Scientist: The target is molybdopterin-guanine dinucleotide biosynthesis protein B from Salipaludibacillus: MKIHQIVGYTNSGKTTIISTIIRALSLEDLKVATIKHHGHEDPLVKESEEKDSVKHRNAGAVGTLVANENEFNWIVHHEGQFLLEDYVRMYQALPLDLLLIEGYKKEAYMKTVILRSEKDLELLHKAKNITAVICWDKDCMIRLKRSRTLPLFHVENLEEYVQWFKEQVIKGGEYE

The starting nanobody, numbered sequentially, is: EVQLVESGGGLVQAGGSLRLSCVASGIDVSDGWLAWYRQPPGNERDWVATILYDNTALADSVKGRFTVSRDNAKNTLYLQMNSLEPEDTATYYCWDLQNLIWGQGTLVTVSS

The two are predicted to dock like this:
Amino acid sequence: MKIHQIVGYTNSGKTTIISTIIRALSLEDLKVATIKHHGHEDPLVKESEEKDSVKHRNAGAVGTLVANENEFNWIVHHEGQFLLEDYVRMYQALPLDLLLIEGYKKEAYMKTVILRSEKDLELLHKAKNITAVICWDKDCMIRLKRSRTLPLFHVENLEEYVQWFKEQVIKGGEYE
Amino acid sequence: EVQLVESGGGLVQAGGSLRLSCVASGIDVSDGWLAWYRQPPGNERDWVATILYDNTALADSVKGRFTVSRDNAKNTLYLQMNSLEPEDTATYYCWDLQNLIWGQGTLVTVSS
Repeated sequence: MKIHQIVGYTNSGKTTIISTIIRALSLEDLKVATIKHHGHEDPLVKESEEKDSVKHRNAGAVGTLVANENEFNWIVHHEGQFLLEDYVRMYQALPLDLLLIEGYKKEAYMKTVILRSEKDLELLHKAKNITAVICWDKDCMIRLKRSRTLPLFHVENLEEYVQWFKEQVIKGGEYE
Repeated sequence: EVQLVESGGGLVQAGGSLRLSCVASGIDVSDGWLAWYRQPPGNERDWVATILYDNTALADSVKGRFTVSRDNAKNTLYLQMNSLEPEDTATYYCWDLQNLIWGQGTLVTVSS
């Protein structure tokens, strides 16, 4: 299982980049899963819940798992006890080709960083194991070319980024 | 069903202005990754501009002359084109990256 983070500040395009990668890899029958950090201000959105599992949680259960033959829904109230590594470990039970992680800037998995403008450049100093950068601002990308040797992509060239991702992250990496 | 419909093209003199519109249905432009492309006569499609939320990017050839924006209430993407040049003559297309949908295009002709 390959693991890759997509990081950037709010509204930088993380979700769209993740969706683009998923679509491209799913066309090749690769199995992709995701982890996302949801902002602390909003509760998690729940569309529909199995009636008896709600009763279990209302009675004080810290977790419920409802399953059928094809899928399951697992809800856990853990009060901040879990780290990103715990969520990654949970996915290791599945036969996955790729785990995409949206956010978790300070974590040490291989990552792509999305920069909106020069204001976001500090993120390159905070993030570890940066393997590619996607830039909205072409002048910012030109500046980075002078000081860094990693792959750089402008938002006009996202097809090139996806092809790079397939070749270097999926096929070329020994990270698992 | 997702659809993008461009309008606002036409014939304009060099130095003039046009505003193109791309009306979307079946998607919400407020959080869409949307772009403008253009295809000059006999040539391939060229990227012009991209927008996502408050982030915009423009091709070097149109920087300072073109602006991309949206009106969420009308579910519409705009391209404001100022200081038009004959080389801006093209069919202009709206593009939605997430759904991989093109509009049908609107022709802009800039006379010298």

Where does it sit?

Colleague: Against target helix residues T16, I17, R23 and L158, strand residue H154, and loop residues N11, G13, R116, W136, V155 and E156. All three binder CDRs take part, as does framework W47. The structures, and every verdict on binding, are computed rather than measured. Substitutions are made in the template, the best binder so far.

Scientist: In CDR3, L97 grazes target T16, T20, R23 and L158, while Q98 rests on T16 and hydrogen-bonds through its backbone to R23. Is L97Y/Q98Y a stronger or weaker candidate?

Colleague: Weaker, the prediction says, and it has no reliable pose. Two adjacent rings may crowd the helix.

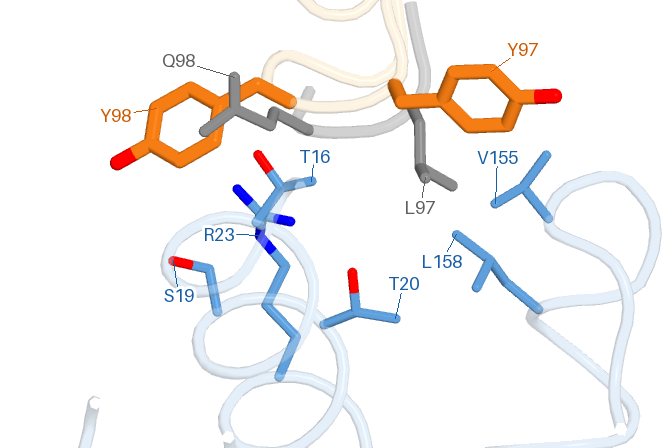
L97Y/Q98Y near target T16, T20 and R23, with old side chains gray, new ones orange and target residues blue. Only one of the repeated predictions is pictured each time, with dashes for its possible hydrogen bonds; the text follows the consensus of the predictions, so the two can differ.

Scientist: W33 in CDR1 lies against target G13, T16, I17, W136, V155 and L158, and L52 in CDR2 against W136. Does W33E/L52I make it stickier?

Colleague: No, it is modelled as far less sticky, with uncertain placement. A charged glutamate probably replaces a broad nonpolar ring poorly.

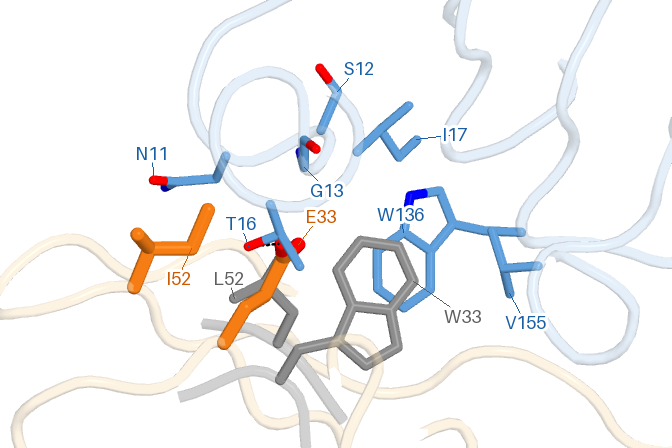
W33E/L52I with target G13, T16, I17 and W136.

Scientist: CDR2's I51 and T56 only brush target W136. Is binding preserved with I51Y/T56Y?

Colleague: No, predicted binding is sharply reduced. No dependable pose emerges, and such light contacts don't explain the loss.

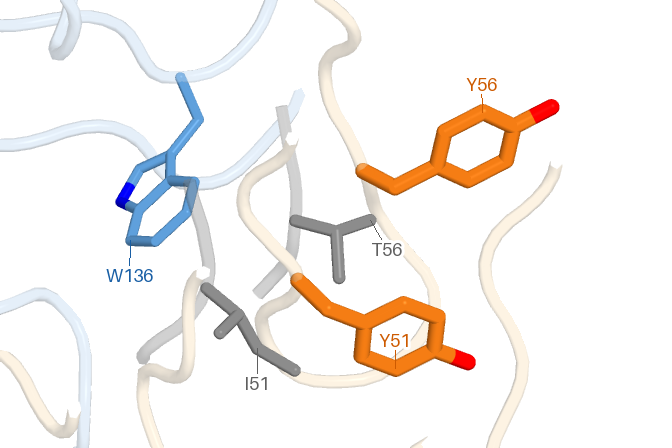
I51Y/T56Y beside target W136.

Scientist: Y53 in CDR2 leans on target N11, and Q98 meets T16 and R23. Which way does binding move with Y53G/Q98A?

Colleague: Downward, as computed, with no settled pose. Trimming both side chains likely sacrifices contact surface.

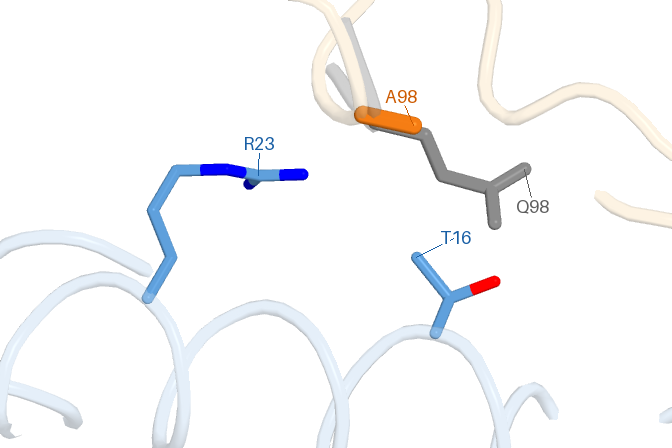
Q98A on the template's pose, near target T16 and R23.

Scientist: What is the expected effect of Y53N/T56H, replacing residues that touch target N11 and skim W136, respectively?

Colleague: It is expected to diminish binding greatly. The pose is uncertain, so I can't say which substitution matters.

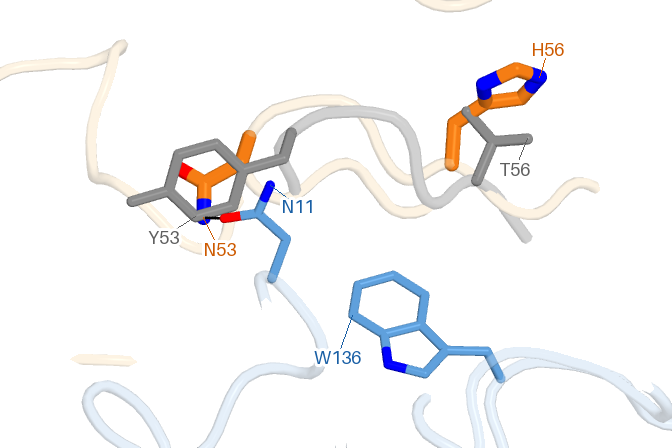
Y53N/T56H with target N11 and W136.

Scientist: W33 reaches across the site, while CDR2's A57 grazes target W136, H154 and V155. Would ordering W33P/A57Y give me a better binder?

Colleague: No, a much worse one by prediction, without a trustworthy pose. Proline probably can't cover the tryptophan's surface, and tyrosine may crowd position 57.

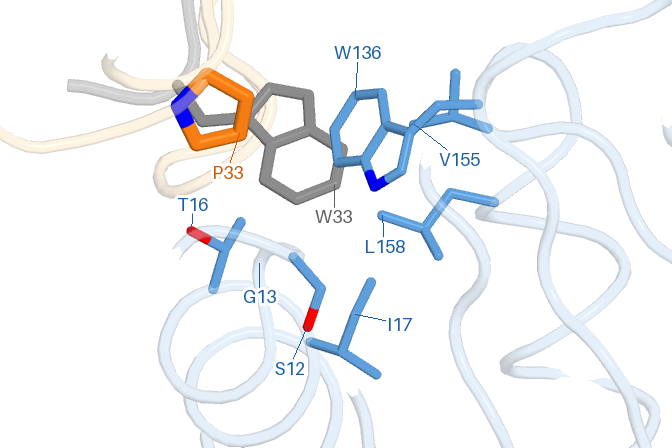
W33P among target G13, T16, I17, W136 and V155.

Scientist: T50 and L52, both in CDR2, press on target W136. Is T50M/L52V stronger or weaker?

Colleague: Much weaker in the model, which can't place it confidently. Lengthening one side chain and shortening the other may spoil their fit around that ring.

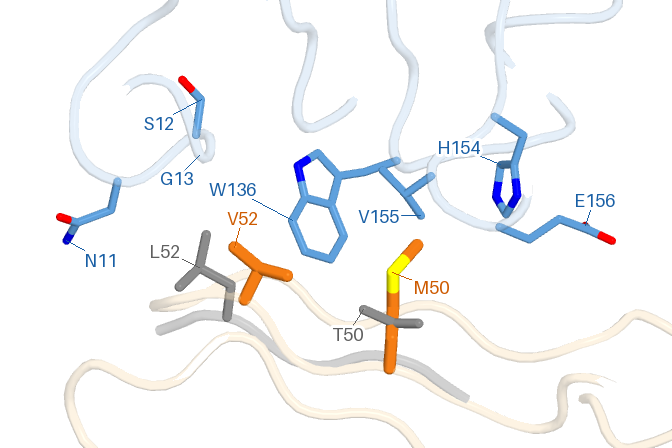
T50M/L52V on the template's pose, near target W136, H154 and V155.

Scientist: Does W33A/T50S make it stickier? Both original residues meet target W136, and W33 also reaches the helix.

Colleague: No, it is predicted to be far less sticky, and its position is unresolved. The smaller side chains would presumably leave a hollow.

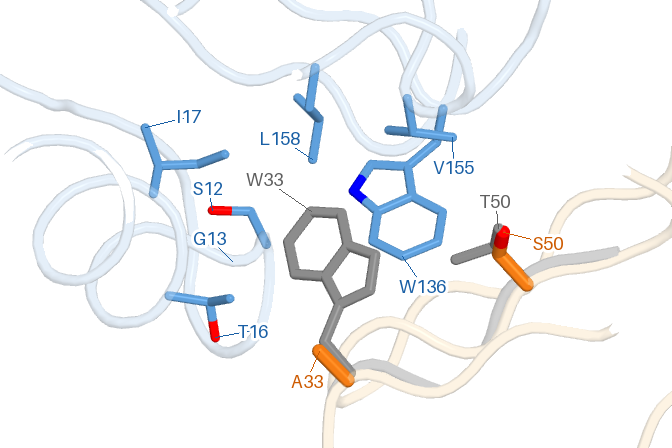
W33A/T50S on the template's pose, near target T16, I17 and W136.

Scientist: Y53 touches target N11, and A57 sits lightly by W136, H154 and V155. Does Y53F/A57G preserve binding?

Colleague: No, computed binding falls steeply, with no clear pose. Only a hydroxyl and a methyl are removed, and the contacts don't explain so large a drop.

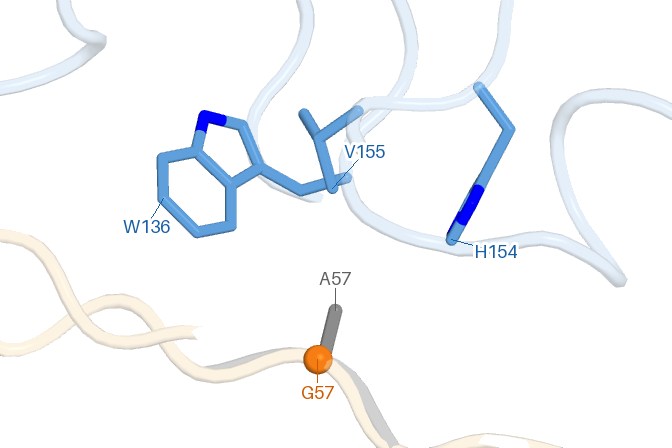
A57G on the template's pose, beside target W136, H154 and V155.

Scientist: L52 rests on target W136 and Y53 on N11. Where does binding go with L52I/Y53N?

Colleague: Down, according to the prediction, and the placement is doubtful. Altered branching or the missing ring could loosen CDR2's fit.

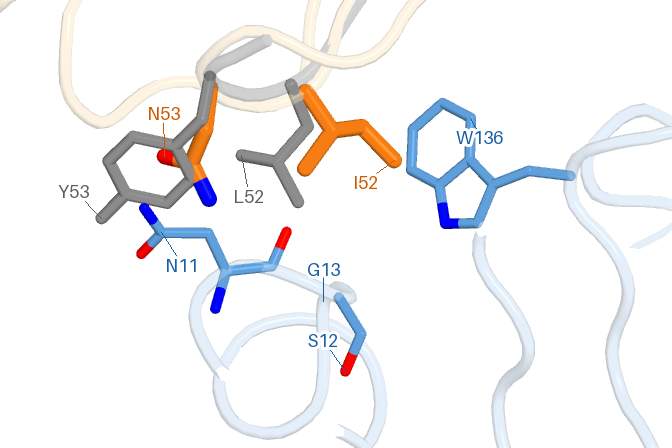
L52I/Y53N on the template's pose, near target N11 and W136.

Scientist: T56 skims target W136, and L97 skims T16, T20, R23 and L158. What should I expect from T56S/L97Y?

Colleague: Expect diminished binding, with no reliable pose. Both candidates carrying Y97 fall behind, so a ring may be too bulky there, though it never appears alone.

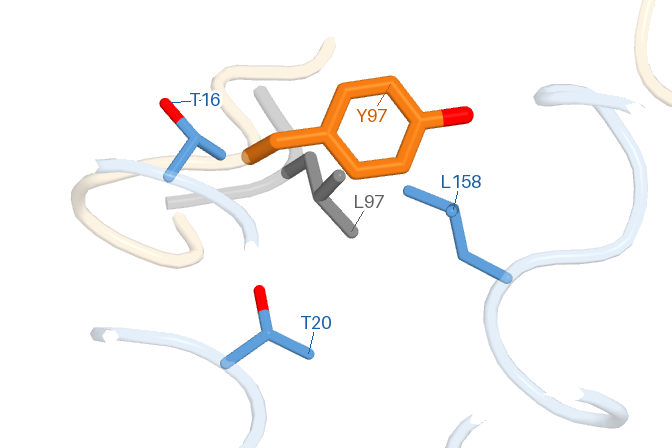
L97Y near target T16, T20 and L158.

Scientist: T50 and L52 lie against target W136. Would T50P/L52N be a better binder to order?

Colleague: No, it is modelled as far worse and can't be placed with confidence. Proline may distort the backbone, and asparagine gives up a nonpolar contact.

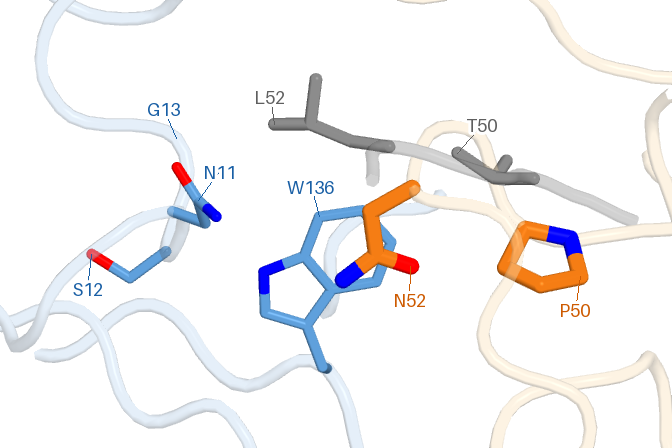
T50P/L52N on the template's pose, near target N11, G13 and W136.

Scientist: L58 in CDR2 has no consistent target contact, and L100 in CDR3 rests on target R23. Is L58Y/L100Y stronger or weaker?

Colleague: Much stronger, the prediction says, and it becomes the template. Y58 grazes target K138, and Y100 still rests on R23. Binder Q98 trades packing against target T16 for hydrogen bonds to T16 and S19. Those bonds may help, but neither tyrosine can be credited separately.

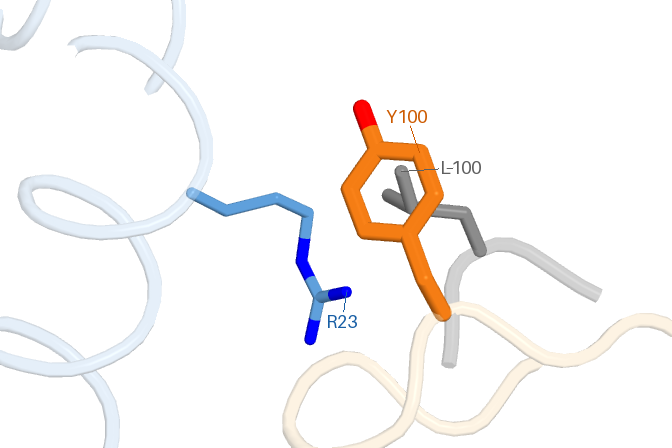
L100Y beside target R23.

Scientist: W33 spans the target from G13 to W136 and L158. CDR2's N55 hydrogen-bonds to the backbone of target N11 and touches R116 and W136. Does W33F/N55G make it stickier?

Colleague: No, far less sticky as computed, with an uncertain pose. Phenylalanine covers less surface and glycine has no side chain to bond with, so either could be responsible.

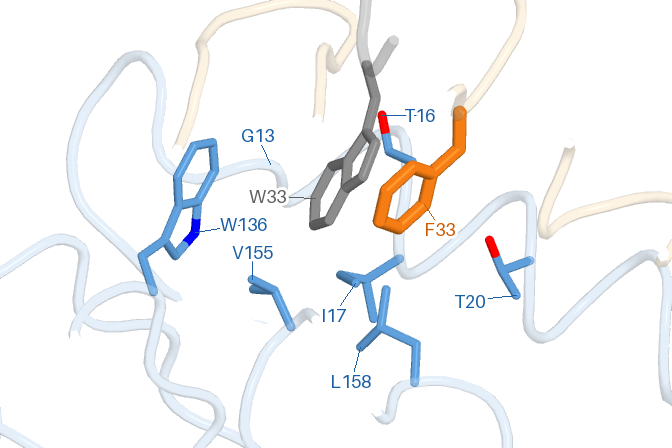
W33F among target G13, T16, I17, W136 and L158.

Scientist: G32 in CDR1 makes no lasting target contact, and T56 just reaches target W136. Is binding preserved with G32S/T56R?

Colleague: Preserved and improved, by prediction, so this is the new template. S32 has no lasting contact either, R56 only brushes W136, and binder Q98 loses its hydrogen bond to target T16. The contacts don't account for the gain.

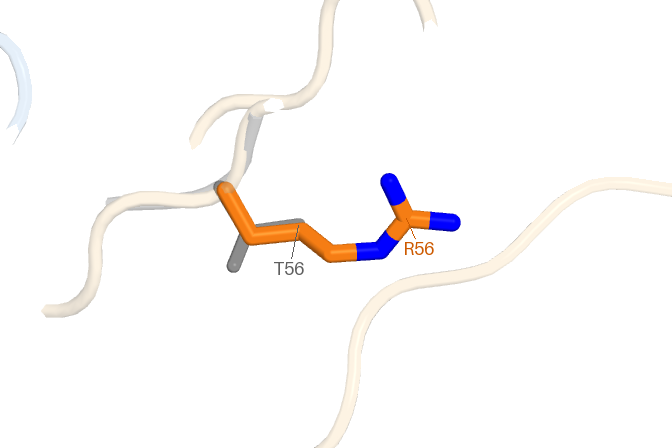
Close-up of T56R, with no target residue near enough to be drawn.

Scientist: In this template L97 lies against target T16, and Y100 against R23. Which way does binding move with L97Q/Y100A?

Colleague: Upward in the model, and both substitutions join the template. Q97 packs against target T16 and L158, hydrogen-bonds to T20, and bonds through its backbone to R23. A100 still touches R23, and binder Q98 regains its bond to T16. A slender polar side chain seems to suit this threonine-rich face, and position 100 evidently needs no ring in this combination.

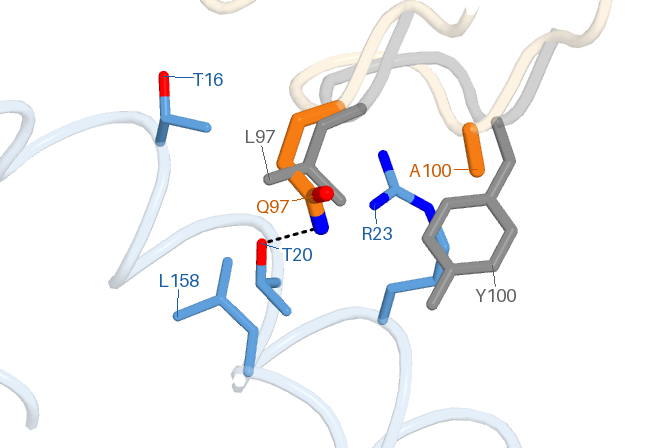
L97Q/Y100A with target T16, T20, R23 and L158.

Scientist: A57 lightly touches target W136, H154 and V155, and CDR3's N99 grazes R23. What is the expected effect of A57L/N99Q?

Colleague: Greatly diminished binding is expected, so the template stands. L57 presses on target W136 and H154, Q99 still grazes R23, and binder Q98 adds packing on T16. But binder W47 loses target H154, and N55 loses both its bond to N11 and its contact with R116. The larger leucine may be wedging its neighbours away.

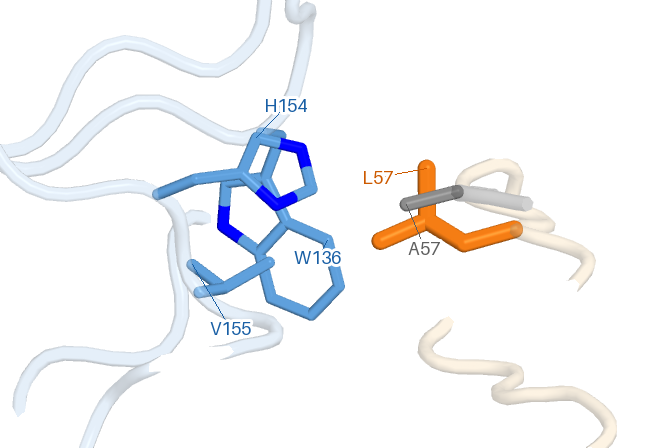
A57L beside target W136, H154 and V155.

Scientist: Which design is best overall?

Colleague: The one carrying G32S/T56R/L58Y/L97Q/L100A relative to the start. It is predicted to bind far better, with a confidently modelled interface that includes a salt bridge from binder D60 to target K138. Its sequence is: EVQLVESGGGLVQAGGSLRLSCVASGIDVSDSWLAWYRQPPGNERDWVATILYDNRAYADSVKGRFTVSRDNAKNTLYLQMNSLEPEDTATYYCWDQQNAIWGQGTLVTVSS

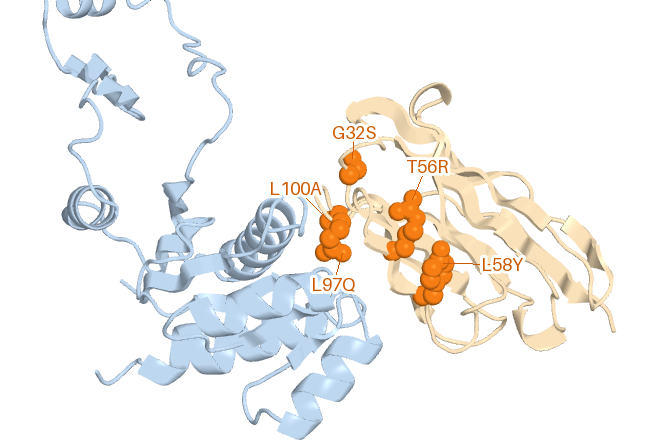
The final complex, with the target pale blue, the binder pale orange and side chains that differ from the start as orange spheres.

Scientist: So what does this target want from a binder?

Colleague: The predictions favor a large aromatic, W33, between the target's helix and W136, with T50 and L52 fitted against W136. They favor keeping Y53 and N55 at target N11, and W47 against H154 and E156. Along the target's T16, S19, T20 and R23, they favor hydrogen-bonding glutamines at binder positions 97 and 98, while alanine suffices at 100. The best design also has S32, R56 and Y58, though their roles are unclear.

They argue against replacing W33, reshaping T50, L52 or Y53, putting tyrosine at 97, or making A57 either larger or smaller. Every substitution comes paired with another, so these preferences for single positions are inferences.